Researcher: The target is a lipocalin/cytosolic fatty-acid binding domain-containing protein from Arcobacteraceae.

Target sequence: MVITQTPYVLAKAPAPVNYLNAKQFSGLWYEIARTYNDFEKDCVGSTVEYKHVEPLKYEIINKCFKNTFDGKIIEYNGTAKPSNGKDMSEIDMTYFWVFTKEYRIINLDENYEWAVVSDIDMKTLWIINRKPFMKKEKLDNIVASLDKHMDTSKLIYTPHKKKED

Starting nanobody, numbered sequentially: QVQLVESGGGSVQAGGSLRLSCAASGSDFDRIVMGWYRQAPGKQRELVAAIIFVDETKYADFVKGRFTISRDNAKNTVYLQMNSLKPEDTAVYYCKAHIEFIDDDTTGQDYWGQGTQVTVSS

Here is the predicted structure of the unmutated complex.
């Protein structure tokens, strides 16, 4: 009888999207929600930009404001290449020259207006959008689709500056 | 400016252990990536281990569980515990810091220590 620990069995991420157009996916995305991660522990207004620099490569720029929207800008740079050698639906993201993890685009709007990105174990996840705000109904539907894969109560909803107009 | 001070190098017999330390000073940055590299005579400098935050680590394949990188955030110091040392581990070991922080006056930069000699005799 083995009773010394209960291993946490993580749900595997859903399959990646069948197709991802690397050029249409490129550009600036606003983070709408995320799981906890040490990179963003004191971030507000987080964004990620995927610069399509080669057919099978992005340069990645992550930015946020430290603690408040008046805080210093924090920037982290990385690269992304296909894990499968073919397309960006599965990507190896490398930060800080040595830290590489595999991620998937597990859900993608047909018009490339929003996306869900996760690691293969669903330990880290982002909901991203072309605009800094997302209608509540749409966000709720995306979050509900994640309930069978993760504990969605752990999602952190990212603040963004309110639009004056 | 960041200054890196390595210590803990020296000579040891094969199978022995050494603990390297690297203290970072002169920096207000709380987002430092720290690592250890080594360079044997006639060889390229190569990664040994890196750590970000408290618990995210990366090891070169040749380490094979023999070395452990760790960080004491209160002292802003990174350690490399080297066990089961082999003669092929003989090299100068360099501490590296990378600071990823951008404001009007700052760009991401790499900082290197002066190196500490590790010699493993058979």

Modeller: Every structure and outcome here comes from a prediction model, so real binding may differ.

Researcher: The first step makes F53->P, H98->K, E100->V and I102->Y in the binder. On the target, F53 touches D38 and F39, H98 touches W97, E100 touches Y76 and F96, and I102 touches E75. How do you rate it?

Modeller: Harmful, the model suggests. K98 keeps target W97, but P53 has no stable partner, V100 loses Y76, and Y102 only grazes I73 and E75. Thinner packing may be the cost.

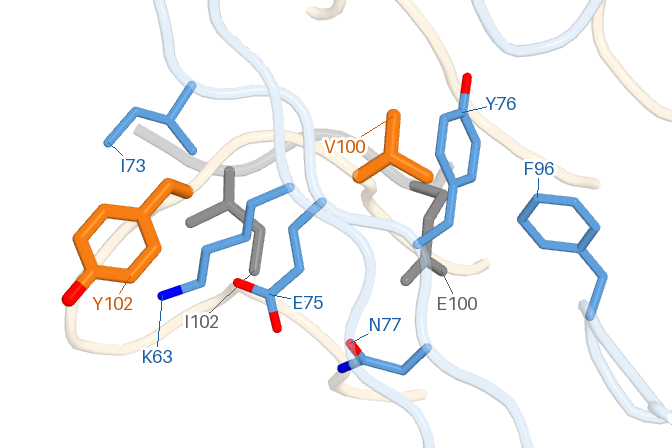
E100->V and I102->Y near target E75, Y76 and F96, with old side chains gray, new ones orange and target residues blue. Only one of the repeated predictions is pictured each time, with dashes for its possible hydrogen bonds; the discussion ignores those that don't recur across predictions.

Researcher: How do I51->P, F53->R and K96->R change binding? I51 brushes target F99, F53 lies against D38 and F39, and K96 against W97.

Modeller: They sharply erode predicted binding. No reliable pose emerges, so contacts cannot explain it. Proline lacks a backbone NH and might distort the strand entering CDR2.

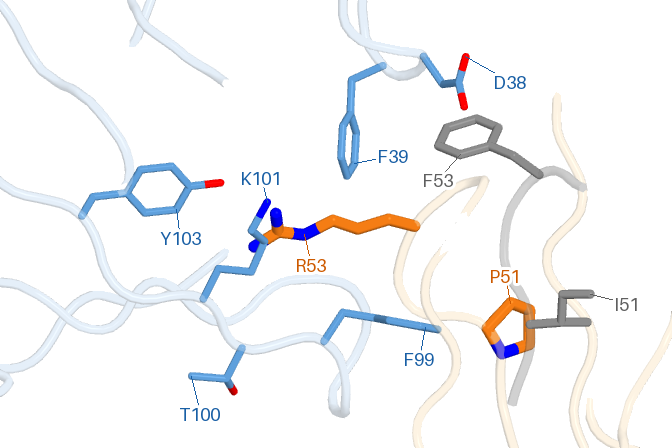
F53->R and I51->P overlaid on the parent's pose, near target D38, F39 and F99.

Researcher: Would the binder hold more firmly with A50->G, I51->V and F53->L? A50 rests on target F99, which I51 skims, and F53 meets D38 and F39.

Modeller: No, less firmly, by prediction. The pose is too uncertain to read, though all three swaps shrink CDR2 side chains and could weaken packing.

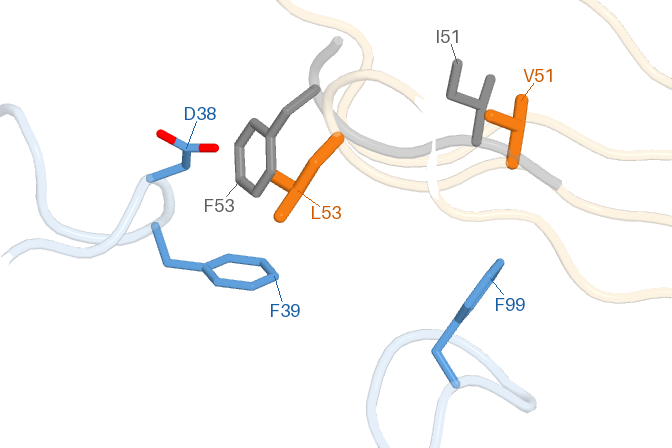
F53->L and I51->V beside target D38, F39 and F99.

Researcher: Do R31->H, I52->T and E100->M disrupt association? In CDR1, R31 pairs with target D42, hydrogen-bonds to Y76 and the F39 backbone, and touches I74. I52 contacts F39, F96 and F99, and E100 contacts Y76 and F96.

Modeller: No, predicted association is promoted, and this becomes the parent. H31 hydrogen-bonds to target D42 and touches K66 and I74, while T52 keeps F39 and F99. M100 lies against I74, Y76 and F96 and forms a backbone hydrogen bond with E75. Methionine plausibly suits that hydrophobic patch better than a charge, though its share is not isolated. Binder D28 also replaces D30 as the partner of target K66.

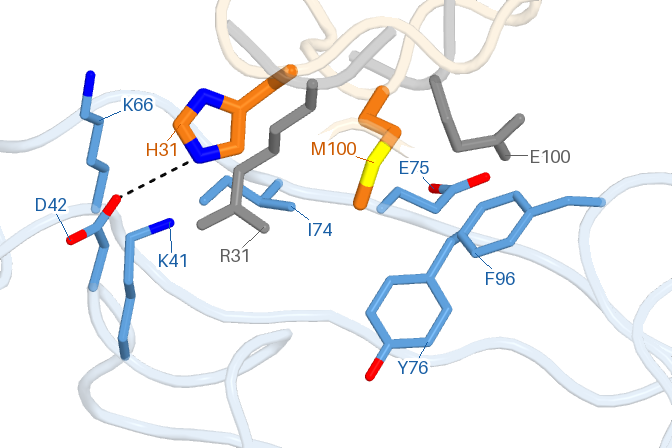
R31->H and E100->M among target D42, K66, I74, Y76 and F96.

Researcher: Are D28->F, G35->L and E56->K favourable? D28 forms a salt bridge with target K66, G35 hardly reaches W97, and E56 rests on F99.

Modeller: Unfavourable, as modelled. F28 leaves target K66 to binder D30, and K56 only skims F39 and F99. L35 reaches target W97, but binder V33 and A50 lose it, suggesting the leucine crowds them out.

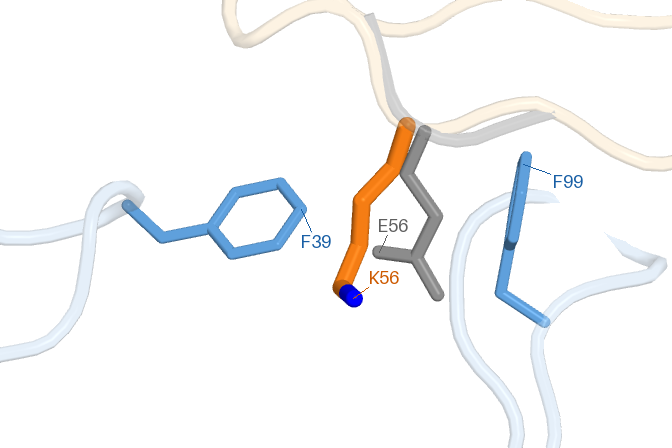
E56->K near target F39 and F99.

Researcher: How would you rate V33->A, F101->I and Q109->Y? V33 touches target F96 and W97. In CDR3, F101 touches K66, K72 and I74, while Q109 has no stable partner.

Modeller: Beneficial, the model indicates, and all three carry forward. A33 keeps target F96, I101 keeps K72 and I74, and Y109 packs against E75 and hydrogen-bonds to it. Binder T52 gains F96 and M100 gains packing against E75. The new bond and a closer fit may both contribute.

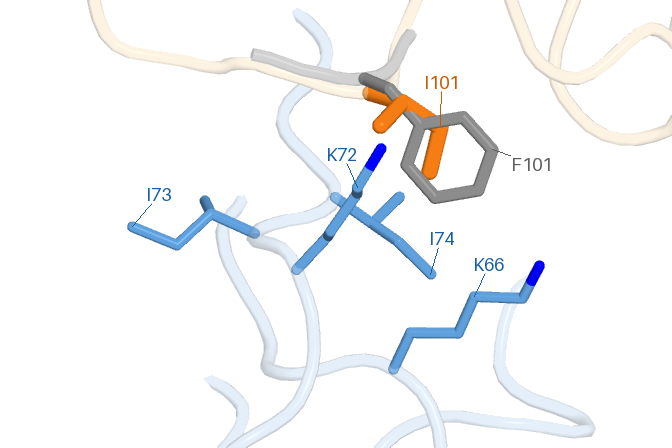
F101->I beside target K66, K72 and I74.

Researcher: What do G35->E, I51->Y and K96->R do? G35 and I51 just graze target W97 and F99 respectively, and K96 lies against W97.

Modeller: They greatly erode computed binding. E35 and R96 both touch target W97 and Y51 still grazes F99, but binder A50 loses W97 and E56 loses F99. Placing a carboxylate against the tryptophan may be costly.

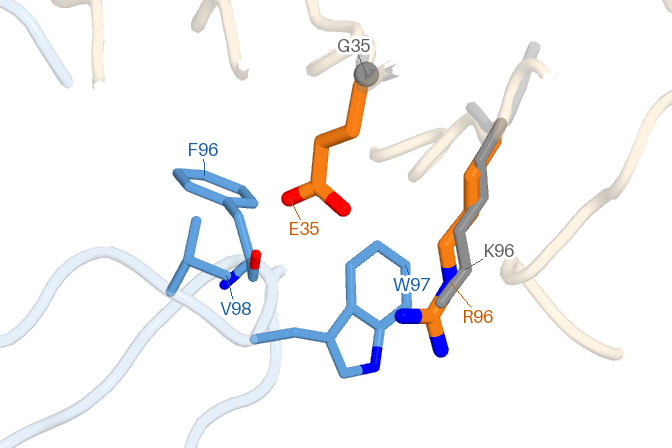
G35->E and K96->R around target W97.

Researcher: Would M34->V, I101->L and I102->R tighten the hold? M34 brushes target W97, and I101 touches K72 and I74. I102 contacts E75 and shares a backbone hydrogen bond with I73.

Modeller: No, the predicted hold is about as firm, so the parent stays. V34 still brushes W97. R102 keeps the backbone bond and adds I73 packing and an E75 salt bridge, while L101 loses I74. Gain and loss may cancel.

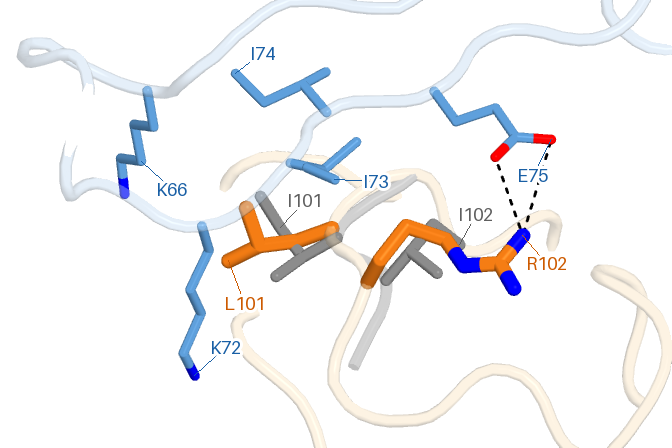
I102->R and I101->L along target K72, I73, I74 and E75.

Researcher: Do A33->S, I99->W and I101->P disrupt association? A33 sits against target F96, I99 skims E75, and I101 contacts K72 and I74.

Modeller: Yes, severely, in the prediction. There is no dependable pose to inspect. Proline could upset the CDR3 backbone where it pairs with the target's strand.

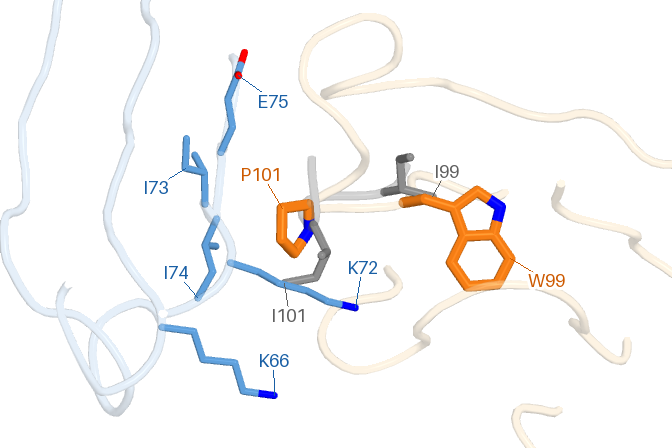
I101->P and I99->W near target K72, I74 and E75.

Researcher: Are A33->T, G35->P, V54->T and I102->Y favourable? On the target, A33 meets F96, G35 grazes W97, V54 meets D38 and F39, and I102 meets I73 and E75.

Modeller: Strongly unfavourable, as computed. The swapped positions keep their partners and P35 presses on target W97, while binder A50 loses W97 and Y109 loses its E75 packing. These shifts explain little of so large a drop, but proline may strain the binder's strand.

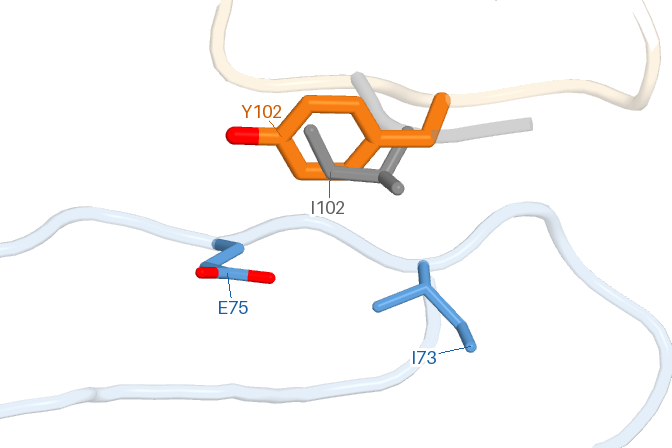
I102->Y beside target I73 and E75.

Researcher: What is your rating of F53->L, H98->S and I99->H? F53 now touches target F39 and F96, H98 touches F96 and W97, and I99 brushes E75.

Modeller: Harmful, by prediction. L53 keeps both partners, but S98 only skims W97, H99 has no lasting contact, and binder Y109 loses its hydrogen bond to E75. Serine is probably too small to cover the two aromatics.

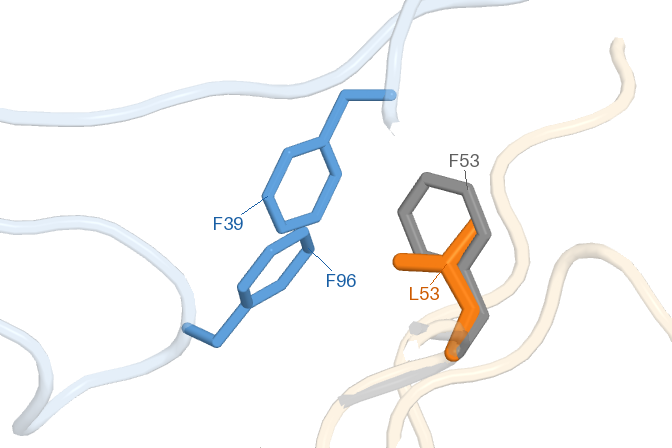
F53->L against target F39 and F96.

Researcher: How do D28->W, H31->Q and V54->W affect binding? D28 pairs with target K66, H31 bonds to D42 and touches K66 and I74, and V54 contacts D38 and F39.

Modeller: They erode modelled binding. W28 gives up the salt bridge, and Q31 hardly reaches the histidine's partners. W54 adds target F96, but binder T52 loses it and F53 loses F39. Losing both CDR1 polar links likely matters.

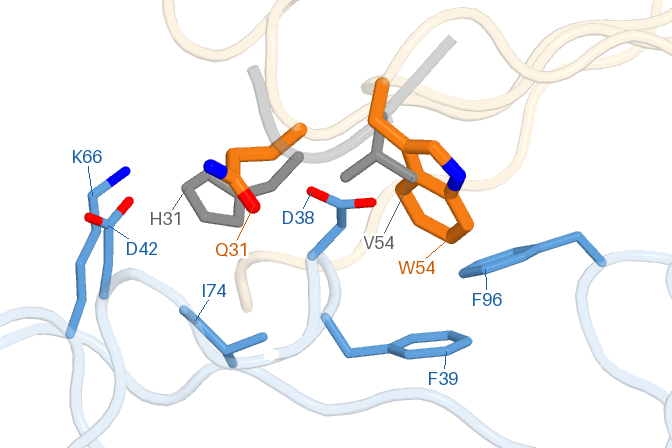
V54->W and H31->Q near target D38, F39, D42, K66 and F96.

Researcher: Would D28->Q, V54->H and K58->W give a firmer hold? D28 pairs with target K66, V54 touches D38 and F39, and K58 lies on V98 and F99.

Modeller: No, the expected hold is much the same, and the parent remains. Q28 hydrogen-bonds to target K66, H54 adds K41 and a bond to the D38 backbone, and W58 keeps both partners. Binder H31 loses K66 and I74, perhaps offsetting the gains.

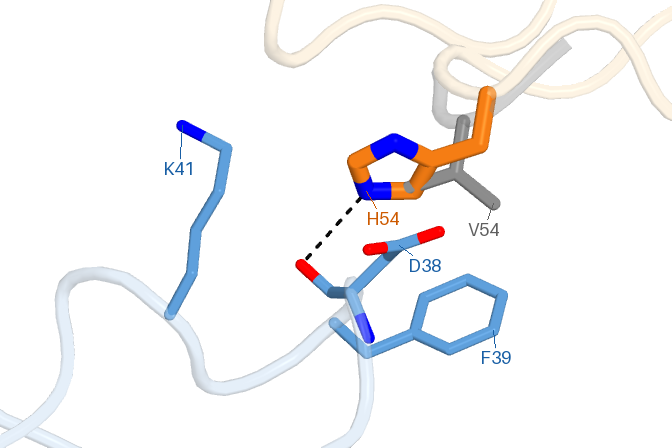
V54->H beside target D38, F39 and K41.

Researcher: Do F53->P, V54->S, I102->R and Y109->H disrupt association? F53 contacts target F39 and F96, V54 contacts D38 and F39, I102 meets I73 and E75, and Y109 hydrogen-bonds to E75.

Modeller: No, computed association improves, making this the parent. P53 keeps only target F39 and S54 only D38, but R102 forms a salt bridge with E75, and H109 hydrogen-bonds to both E75 and N77. That polar network may outweigh the lost packing. P53 and R102 each appeared earlier without an overall gain, so the accompanying swaps seem to matter.

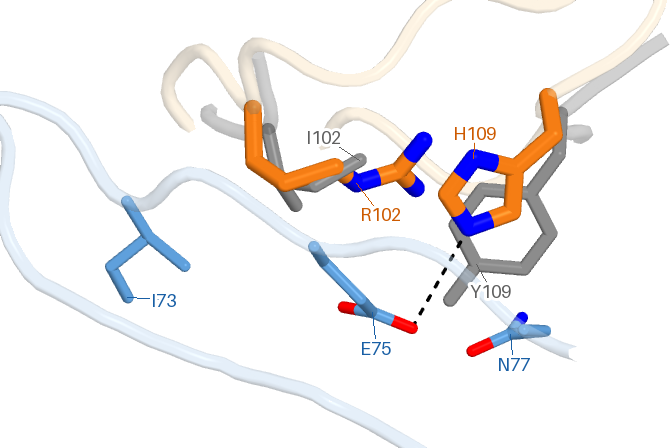
I102->R and Y109->H around target I73, E75 and N77.

Researcher: Are D28->P, A33->L and S54->R favourable? D28 pairs with target K66, A33 touches F96, and S54 touches D38.

Modeller: Very unfavourable, the model says. P28 drops the salt bridge, and R54 touches D38 without forming one. L33 reaches target F96, W97 and F99, yet binder H31 loses its D42 bond and E56 loses F99. The leucine may wedge the surfaces apart.

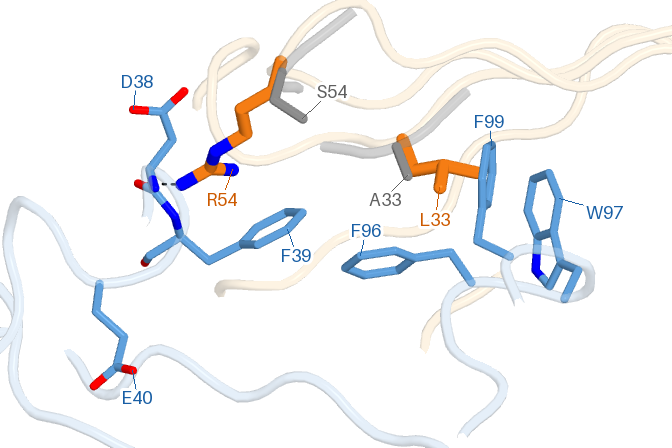
A33->L and S54->R near target D38, F96, W97 and F99.

Researcher: How do you rate G35->L, I101->V, D103->N and D110->V? G35 skims target W97, I101 touches K72 and I74, D103 forms a salt bridge with K72, and D110 hydrogen-bonds to W97.

Modeller: Very harmful, as predicted. V101 loses target I74, N103 makes just a hydrogen bond to K72, and V110 touches W97 without bonding. L35 meets W97 while binder A50 loses it, as with every replacement of G35, which suggests crowding.

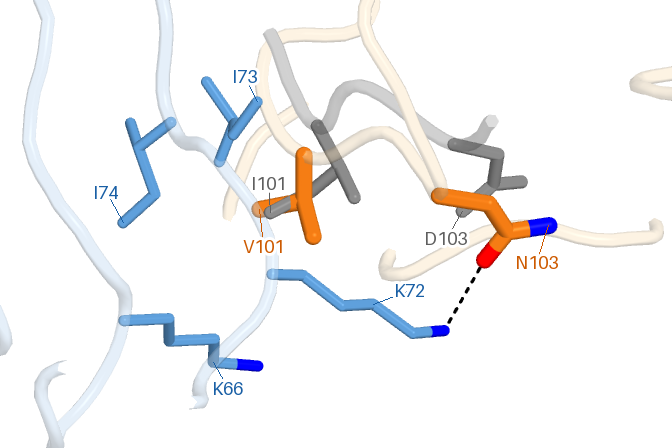
I101->V and D103->N beside target K72 and I74.

Researcher: Which design comes out best, and what does this target want?

Modeller: The parent from step fourteen, which has a confident modelled interface and is predicted to bind far better than the start. It carries R31->H, V33->A, I52->T, F53->P, V54->S, E100->M, F101->I, I102->R and Q109->H.

Final sequence: QVQLVESGGGSVQAGGSLRLSCAASGSDFDHIAMGWYRQAPGKQRELVAAITPSDETKYADFVKGRFTISRDNAKNTVYLQMNSLKPEDTAVYYCKAHIMIRDDDTTGHDYWGQGTQVTVSS

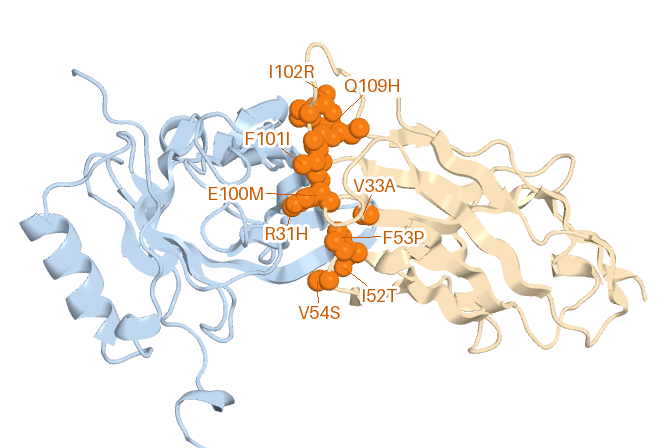
The final complex, with the target pale blue, the binder pale orange and side chains that differ from the start as orange spheres.

Modeller: The predictions favor a close fit around target F96, W97, V98 and F99. Small binder residues A33, G35 and A50 leave room, while T52, K58, K96 and H98 supply packing and D110 bonds to W97.

Along the target's K72 to N77 stretch, they favor backbone pairing with CDR3, hydrophobic M100 and I101 over Y76 and I74, acidic D103 for K72, basic R102 for E75, and hydrogen-bonding H109 for E75 and N77. In CDR1, H31 suits target D42, and a polar residue at 28 suits K66. Binder positions 53 and 54 can be small beside target D38 and F39.

Because swaps came in groups, the cautions are inferences: avoid filling position 35, enlarging 33, replacing I51 or H98, and putting proline at 101. More contact with target W97 does not by itself improve predicted binding.